The target is the protein component of ribonuclease P from a Hydrogenedentes bacterium.

Target sequence: MPGPQAFPRHERLTRKRDFETAFKSGRRSVGSAFICYVARRESQGRKFGFAVSRKVGTAVIRNRVKRYLREFFRTHRAQIDDDTHIVVVARPAAANAGYDQCVREMRRLLGEVEVMHG

Starting nanobody, numbered sequentially along the chain: QVQLVETGGGLVQAGGSLRLSCAASGRILSSDLMAWFRQAPGTEREFVALILDDGFTRYADSVKGRFVISRDNDKNMAYLQMNSLKSEDTAIYYCGARPDRRDPSGRTVPGLWYWGQGTQVTVSS

Folding the sequences together gives this model.
């Protein structure tokens, strides 16, 4: 497995069904740049998925937003509960957010749904 | 409380198009998830499409490329444009929404799904 500094492939949420479960039944927190959907999934591990639509911006902007989110999770994964699936939806305002702003909002949103500690 | 009313169902020939509308009353925010599900006789209700915050959509594989979900937050409406209809698309189509829910302490908790009564779509050959 990759070390703590990498975003492990097994922690990527890739199945359509798992995205649907997070949207259908997950807790939700809403910010200016992001919306988080969070579902507890017993014995399924900690997993993260991103939804960054074309309305956020160009491919360059969308890839930057995804990079910020991957870096946030890579560096904060230890503070996030196990057996938790998190889907992050980027809103158009995410196009103008710097990394520090991304981190502050993500910490707040995950705290509001009680899956991030520390 | 949210109430949802679907319209636009009917009989259509295979290959044809139909547009469903869903009018919501009550509090629906642009950040609230709206979706379409369908149920054919003798089957479980199945996911068709969802839309979040006017930019993100997801579709069931069976309808991808043929159906388009959209919403108009000012009118509190969601739509499902159904193109290239097939007989297997015959079903009752339900509009759903999942607004925020708060417990007595003000915490956001998993929202309840609200569903309309459904509108019948029948695709004939």
């Amino acid at each position: 497995m990759p070390g703590p500094q990498a975003f492990p492939r097994h922690e990527r949420l890739t199945r359509k069904r798992d995205f649907e479960t997070a949207f259908k039944s997950g807790r939700r927190s809403v910010g200016s740049a992001f919306i988080c959907y969070v579902a507890r999934r017993e014995s399924q591990g900690r997993k993260f998925g991103f939804a960054v639509s074309r309305k956020v911006g160009t491919a360059v902007i969308r890839n930057r937003v995804k990079r910020y989110l991957r870096e946030f999770f890579r560096t904060h994964r230890a503070q996030i509960d196990d057996d938790t699936h998190i889907v992050v939806v980027a809103r158009p305002a995410a196009a103008n957010a710097g990394y520090d702003q991304c981190v502050r909002e993500m910490r707040r949103l995950l705290g509001e749904v009680e899956v991030m500690h520390g | 409380q949210v109430q949802l009313v679907e319209t636009g169902g009917g009989l259509v020939q295979a290959g044809g198009s139909l547009r469903l509308s869903c009018a919501a009353s009550g509090r629906i925010l642009s950040s609230d998830l709206m979706a379409w599900f369908r149920q054919a006789p003798g089957t479980e209700r199945e996911f068709v499409a969802l839309i979040l915050d006017d930019g993100f959509t997801r579709y069931a594989d069976s309808v991808k490329g043929r159906f388009v979900i959209s919403r108009d937050n000012d009118k509190n409406m969601a739509y499902l444009q159904m193109n290239s209809l097939k007989s297997e698309d015959t079903a009752i189509y339900y509009c759903g929404a999942r607004p925020d829910r708060r417990d007595p302490s003000g915490r956001t908790v998993p929202g309840l799904w609200y569903w309309g009564q459904g509108t019948q779509v029948t695709v004939s050959s």

All structures and changes in binding here are computed rather than measured.

## Round 1

Would you keep or drop a binder with aspartate 32 to serine, leucine 50 to arginine and aspartate 100 to asparagine?

Prediction: Drop it; binding suffers. No reliable pose emerges. Both aspartates had salt bridges to target Arg28, and Leu50 lay against target Phe23. Removing those acids or putting charge beside the ring could each be costly.

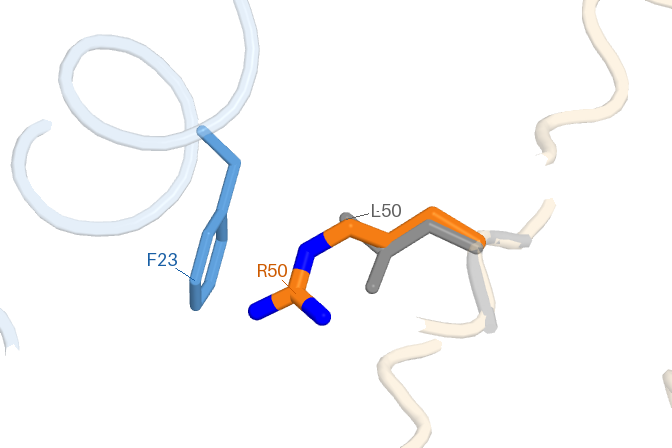
Leucine 50 to arginine near target Phe23, overlaid on the earlier pose, with the old side chain gray, the new orange and the target blue. Only one of the repeated predictions is pictured each time, with dashes for its possible hydrogen bonds; the text counts only contacts that most of the models share.

## Round 2

Do serine 31 to glycine and arginine 107 to isoleucine help or harm binding?

Prediction: They harm it. The model cannot place this variant confidently. Ser31 touched target Val30, and Arg107 formed a salt bridge with target Glu114, which isoleucine cannot reproduce.

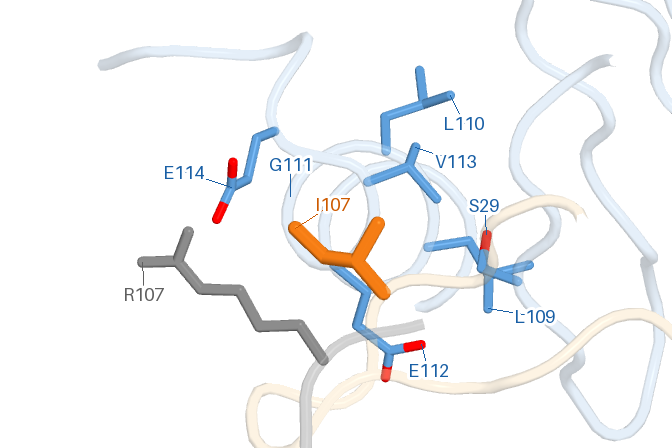
Arginine 107 to isoleucine near target Glu112, Val113 and Glu114, overlaid on the earlier pose.

## Round 3

How do aspartate 53 to tyrosine and arginine 58 to tyrosine, both in CDR2, change affinity?

Prediction: They probably raise it, and both are kept. Position 53 gives up its salt bridge to target Arg91 and finds no lasting replacement. Arg58 rested on target Phe19, whereas Tyr58 also reaches Phe23, suggesting that a ring suits this aromatic patch.

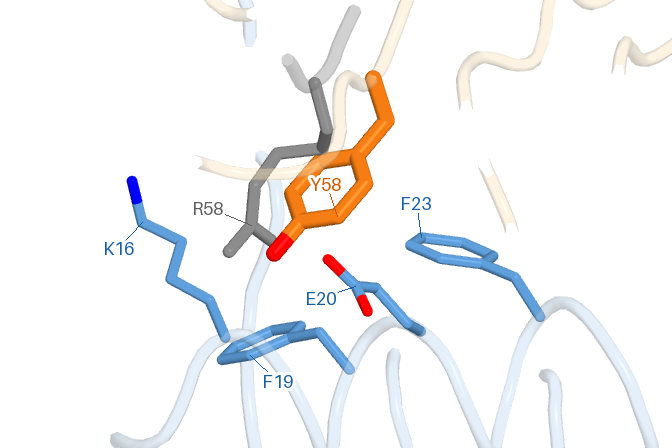
Arginine 58 to tyrosine beside target Lys16, Phe19, Glu20 and Phe23.

## Round 4

Do leucine 33 to proline and glycine 55 to aspartate leave binding intact?

Prediction: Yes, and they improve it, so both join the best design so far. Pro33 loses leucine's faint contacts, and position 55 still only grazes target Lys55. The pose shifts, bringing binder Leu52 onto target Phe23 and binder Tyr53 onto target Val30, so the benefit may be indirect.

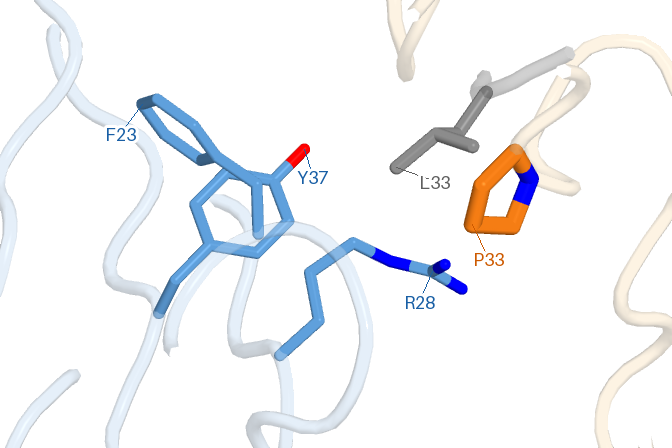
Leucine 33 to proline near target Phe23, Arg28 and Tyr37.

## Round 5

Would you keep arginine 98 to asparagine with threonine 108 to proline, both in CDR3?

Prediction: Drop them; binding suffers greatly. Asn98 retains the hydrogen bond to target Lys24's backbone and replaces a like-charge encounter with target Arg28 with hydrogen bonds. Pro108 newly meets target Val113. However, binder Asp54 loses its salt bridge to target Arg91, and such distant losses may outweigh the gains.

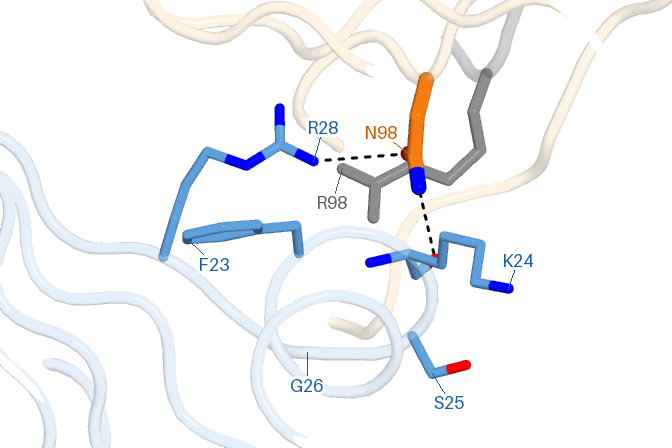
Arginine 98 to asparagine beside target Phe23 through Gly26 and Arg28.

## Round 6

Do tyrosine 58 to histidine and aspartate 100 to glutamate help or harm?

Prediction: They harm binding badly. Glu100 preserves the salt bridge to target Arg28. His58 keeps target Glu20 and Phe23 but loses Phe19 and a hydrogen bond to Lys16's backbone, making the smaller ring the likelier cause.

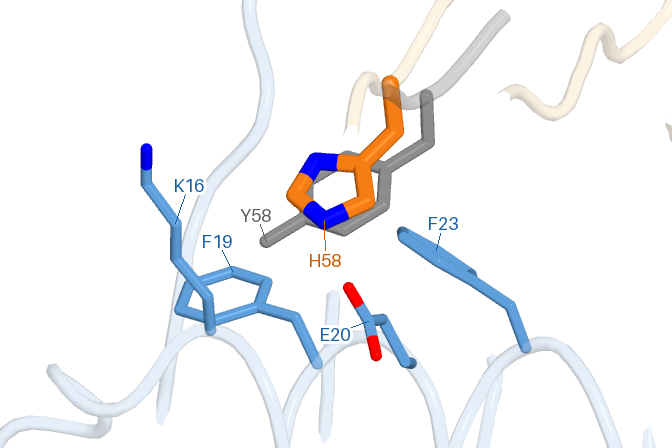
Tyrosine 58 to histidine beside target Lys16, Phe19, Glu20 and Phe23.

## Round 7

What do tyrosine 53 to methionine and phenylalanine 56 to threonine do to affinity?

Prediction: They probably lower it sharply. No dependable pose remains. Tyr53 covered target Arg28, Val30 and Ile35, while Phe56 covered target Phe23, Ala51 and Val89. This largely nonpolar surface plausibly needs at least one of the rings.

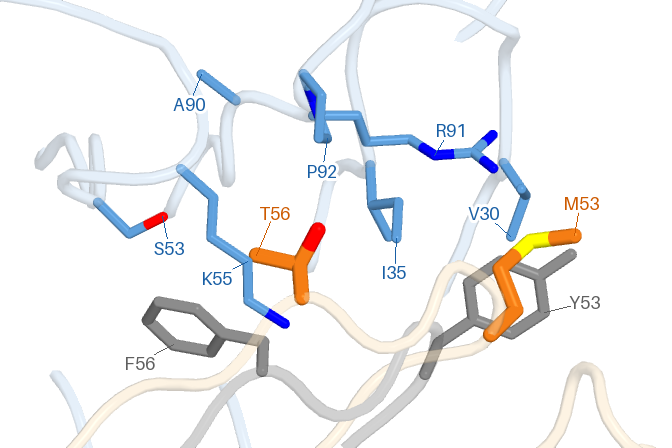
Tyrosine 53 to methionine and phenylalanine 56 to threonine, with target residues including Val30, Ile35 and Arg91.

## Round 8

Does binding survive phenylalanine 56 to proline with tyrosine 59 to isoleucine?

Prediction: It is severely impaired. Ile59 gains a backbone hydrogen bond to target Lys16, but Pro56 holds none of phenylalanine's contacts. Together with round 7, this suggests that position 56 needs a large hydrophobic side chain.

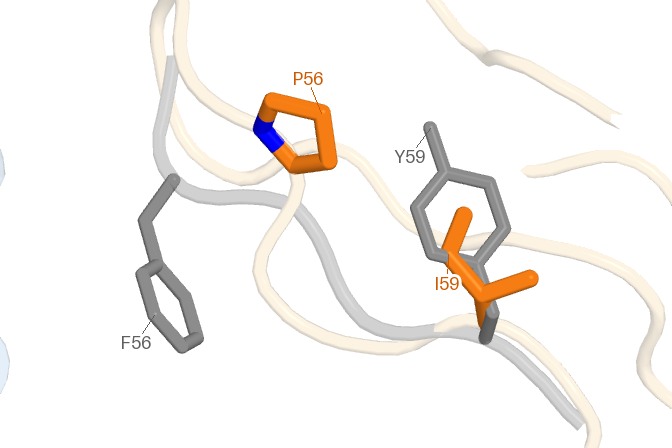
Phenylalanine 56 to proline and tyrosine 59 to isoleucine, with the old binder overlaid on the new pose and no target residue near enough to draw.

## Round 9

Keep or drop arginine 98 to asparagine, aspartate 100 to serine and glycine 111 to aspartate?

Prediction: Drop them; binding weakens greatly. The pose moves, and Asn98 bonds to target Arg28 but releases Lys24's backbone. Ser100 trades a salt bridge with target Arg28 for a hydrogen bond, usually a weaker attraction, while Asp111 finds no stable partner.

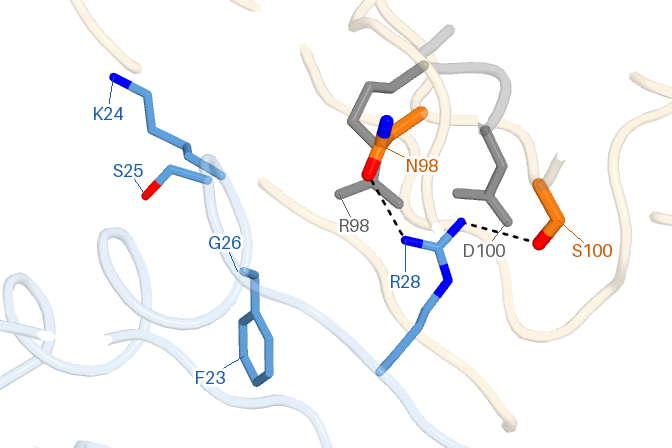
Arginine 98 to asparagine and aspartate 100 to serine near target Lys24 and Arg28.

## Round 10

Is binding helped or harmed by arginine 98 to asparagine, threonine 108 to proline and proline 110 to arginine?

Prediction: Harmed, by a wide margin. In a shifted pose, Asn98 bonds as in round 5 and Pro108 reaches target Arg28, Glu112 and Val113. Arg110 keeps target Ser25 but leaves Arg27, perhaps through repulsion, though the other two mutations already fared poorly without it.

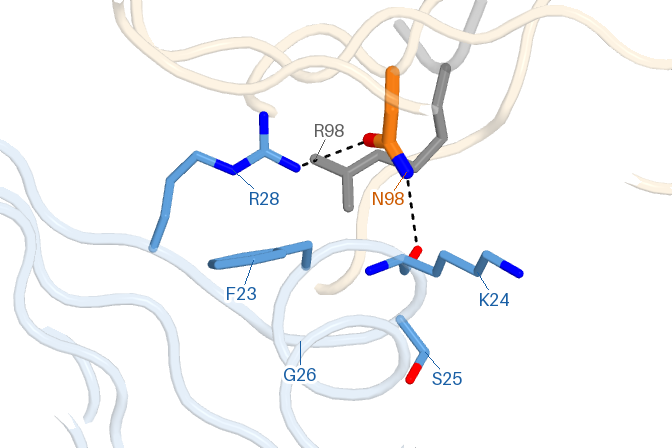
Arginine 98 to asparagine with target Phe23 through Gly26 and Arg28.

## Round 11

How does affinity respond to serine 31 to threonine, leucine 52 to proline and proline 110 to leucine?

Prediction: It probably rises, and all three are carried forward. Thr31 keeps the backbone hydrogen bond to target Arg28 and adds contact with Val30 and Ile35, as suits its extra methyl group. Pro52 retains target Phe23 but loses Tyr37. Leu110 lies along target Gly26 and Arg27, where proline touched Ser25 and Arg27. The credit cannot be divided.

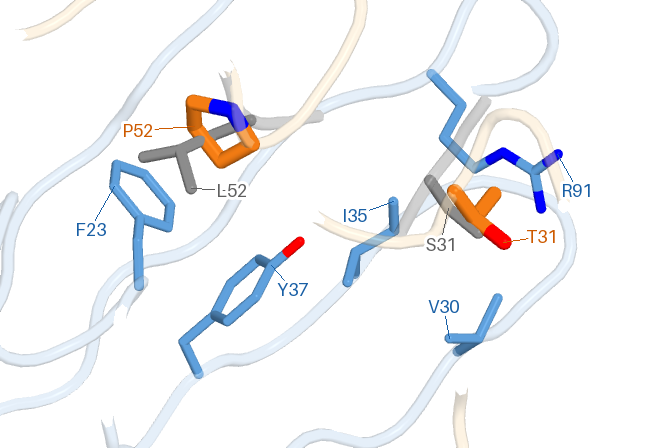
Serine 31 to threonine and leucine 52 to proline near target Phe23, Val30 and Ile35, with the old binder overlaid on the new pose.

## Round 12

Do threonine 57 to leucine and aspartate 100 to serine leave binding intact?

Prediction: No, they impair it heavily. Position 57 just brushes target Lys16 either way. Asp100 now only skims target Arg28, while Ser100 hydrogen-bonds to it. These contacts do not explain the decline, though losing negative charge near a basic surface might.

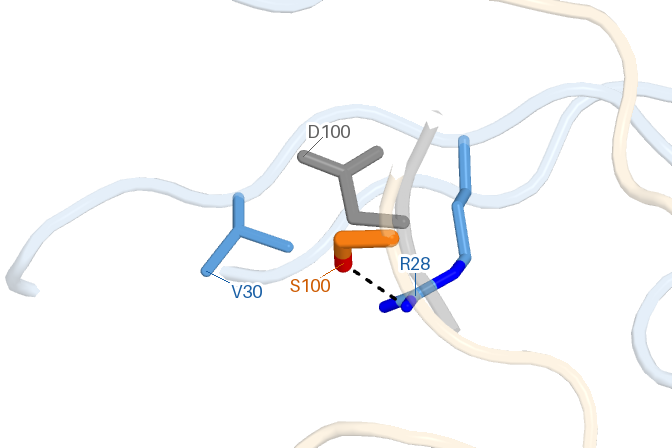
Aspartate 100 to serine near target Arg28 and Val30.

## Round 13

Would you keep proline 52 to isoleucine with aspartate 100 to serine?

Prediction: Drop them; binding falls steeply. Ile52 touches target Phe23 as proline did, and Ser100 again bonds to target Arg28. Binder Thr31 loses target Arg28 and Val30, and binder Tyr53 leaves target Ile35, so the neighbouring loops may fit less well.

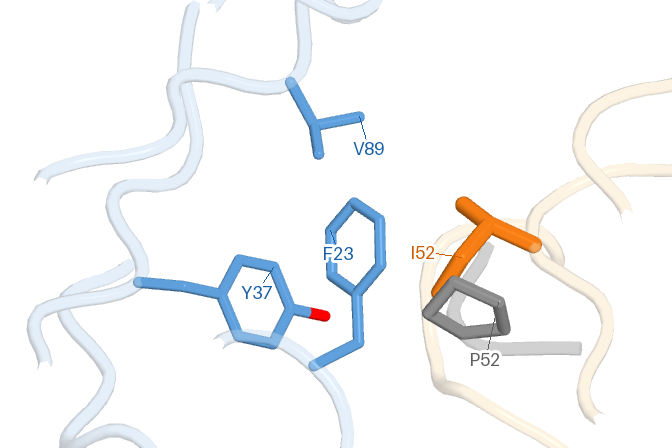
Proline 52 to isoleucine near target Phe23, Tyr37 and Val89.

## Round 14

Do arginine 98 to asparagine and glycine 111 to aspartate help or harm?

Prediction: They do considerable harm. Arg98 hydrogen-bonded to the backbone of target Phe23, Lys24 and Gly26 at a helix end. The shorter asparagine keeps only the backbone bond to target Arg28, and Asp111 scarcely reaches Gly26. Every Asn98 variant fares badly, which points to a need for arginine, although that mutation is never tested alone.

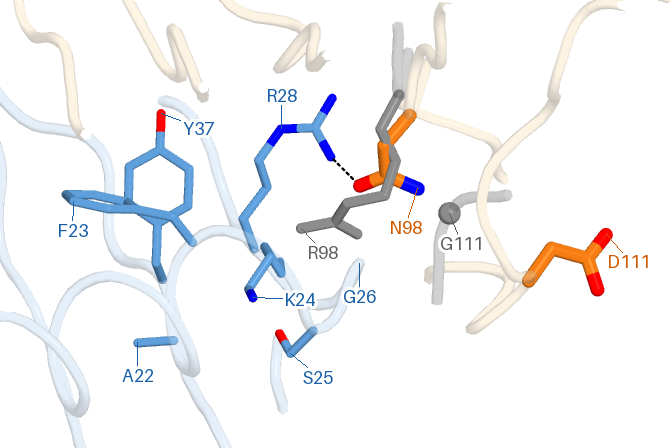
Arginine 98 to asparagine and glycine 111 to aspartate near target Phe23, Lys24, Gly26 and Arg28.

## Round 15

How do proline 33 to valine and aspartate 54 to asparagine affect affinity?

Prediction: They probably reduce it greatly. Val33 sits more firmly on target Tyr37 than proline did. Asp54 had a hydrogen bond to target Ser53 and a salt bridge to Lys55, and neutral Asn54 loses both, a plausible cause.

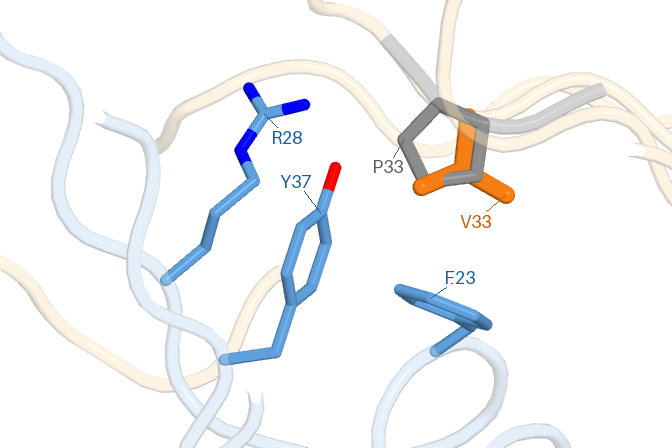
Proline 33 to valine near target Phe23, Arg28 and Tyr37.

## Round 16

Does binding hold up with aspartate 54 to serine and tyrosine 58 to leucine?

Prediction: No, it weakens. Ser54 also forfeits the bonds to target Ser53 and Lys55, although binder Asp55 picks up contacts with both, perhaps softening the loss. Leu58 keeps target Glu20 and Phe23 but misses Lys16 and Phe19, much as histidine did.

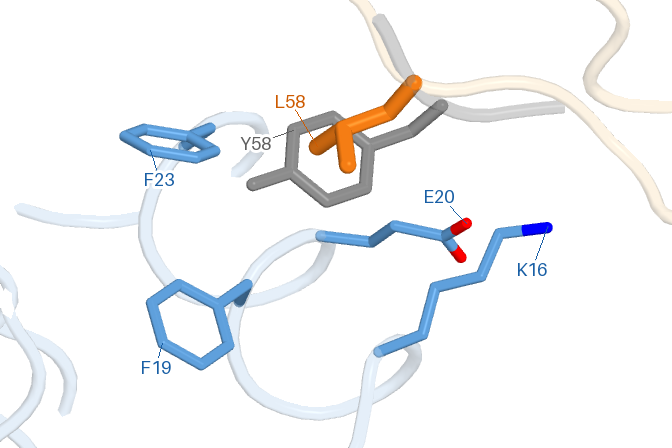
Tyrosine 58 to leucine beside target Lys16, Phe19, Glu20 and Phe23.

## What the predictions favor

The best design overall combines the mutations of rounds 3, 4 and 11. It is predicted to bind far better than the start, with a confidently modelled interface.

Final sequence: QVQLVETGGGLVQAGGSLRLSCAASGRILSTDPMAWFRQAPGTEREFVALIPYDDFTYYADSVKGRFVISRDNDKNMAYLQMNSLKSEDTAIYYCGARPDRRDPSGRTVLGLWYWGQGTQVTVSS

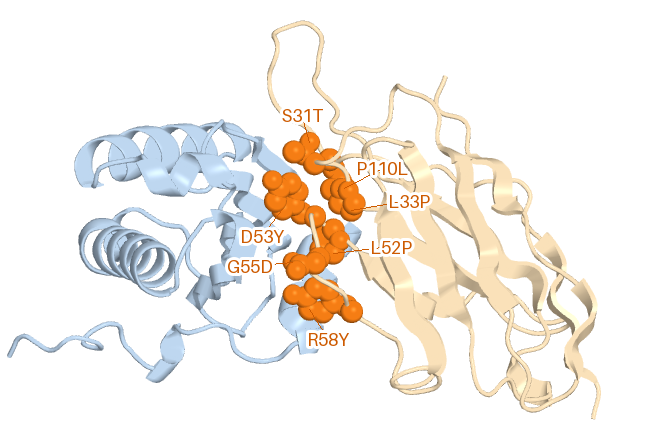
The final complex, with the target pale blue, the binder pale orange and side chains that differ from the start as orange spheres.

The predictions favor aromatic side chains in CDR2: Tyr58 across the target helix bearing Phe19 and Phe23, and Tyr53 and Phe56 on the strands around target Val89. Binder Leu50 and Pro52 add nonpolar cover for target Phe23, and Thr31 suits target Val30 and Ile35.

Around this core, they favor complementary charges, with binder Asp32 facing target Arg28, binder Asp54 facing target Lys55, and binder Arg102 and Arg107 facing target Glu112 and Glu114. Binder position 98 appears to need arginine's reach to the target backbone around Lys24.

Since mutations always came in groups, these preferences are inferences. They argue against shrinking the rings, shortening Arg98, or neutralizing binder Asp54 or Asp100, even when the replacement makes a new hydrogen bond.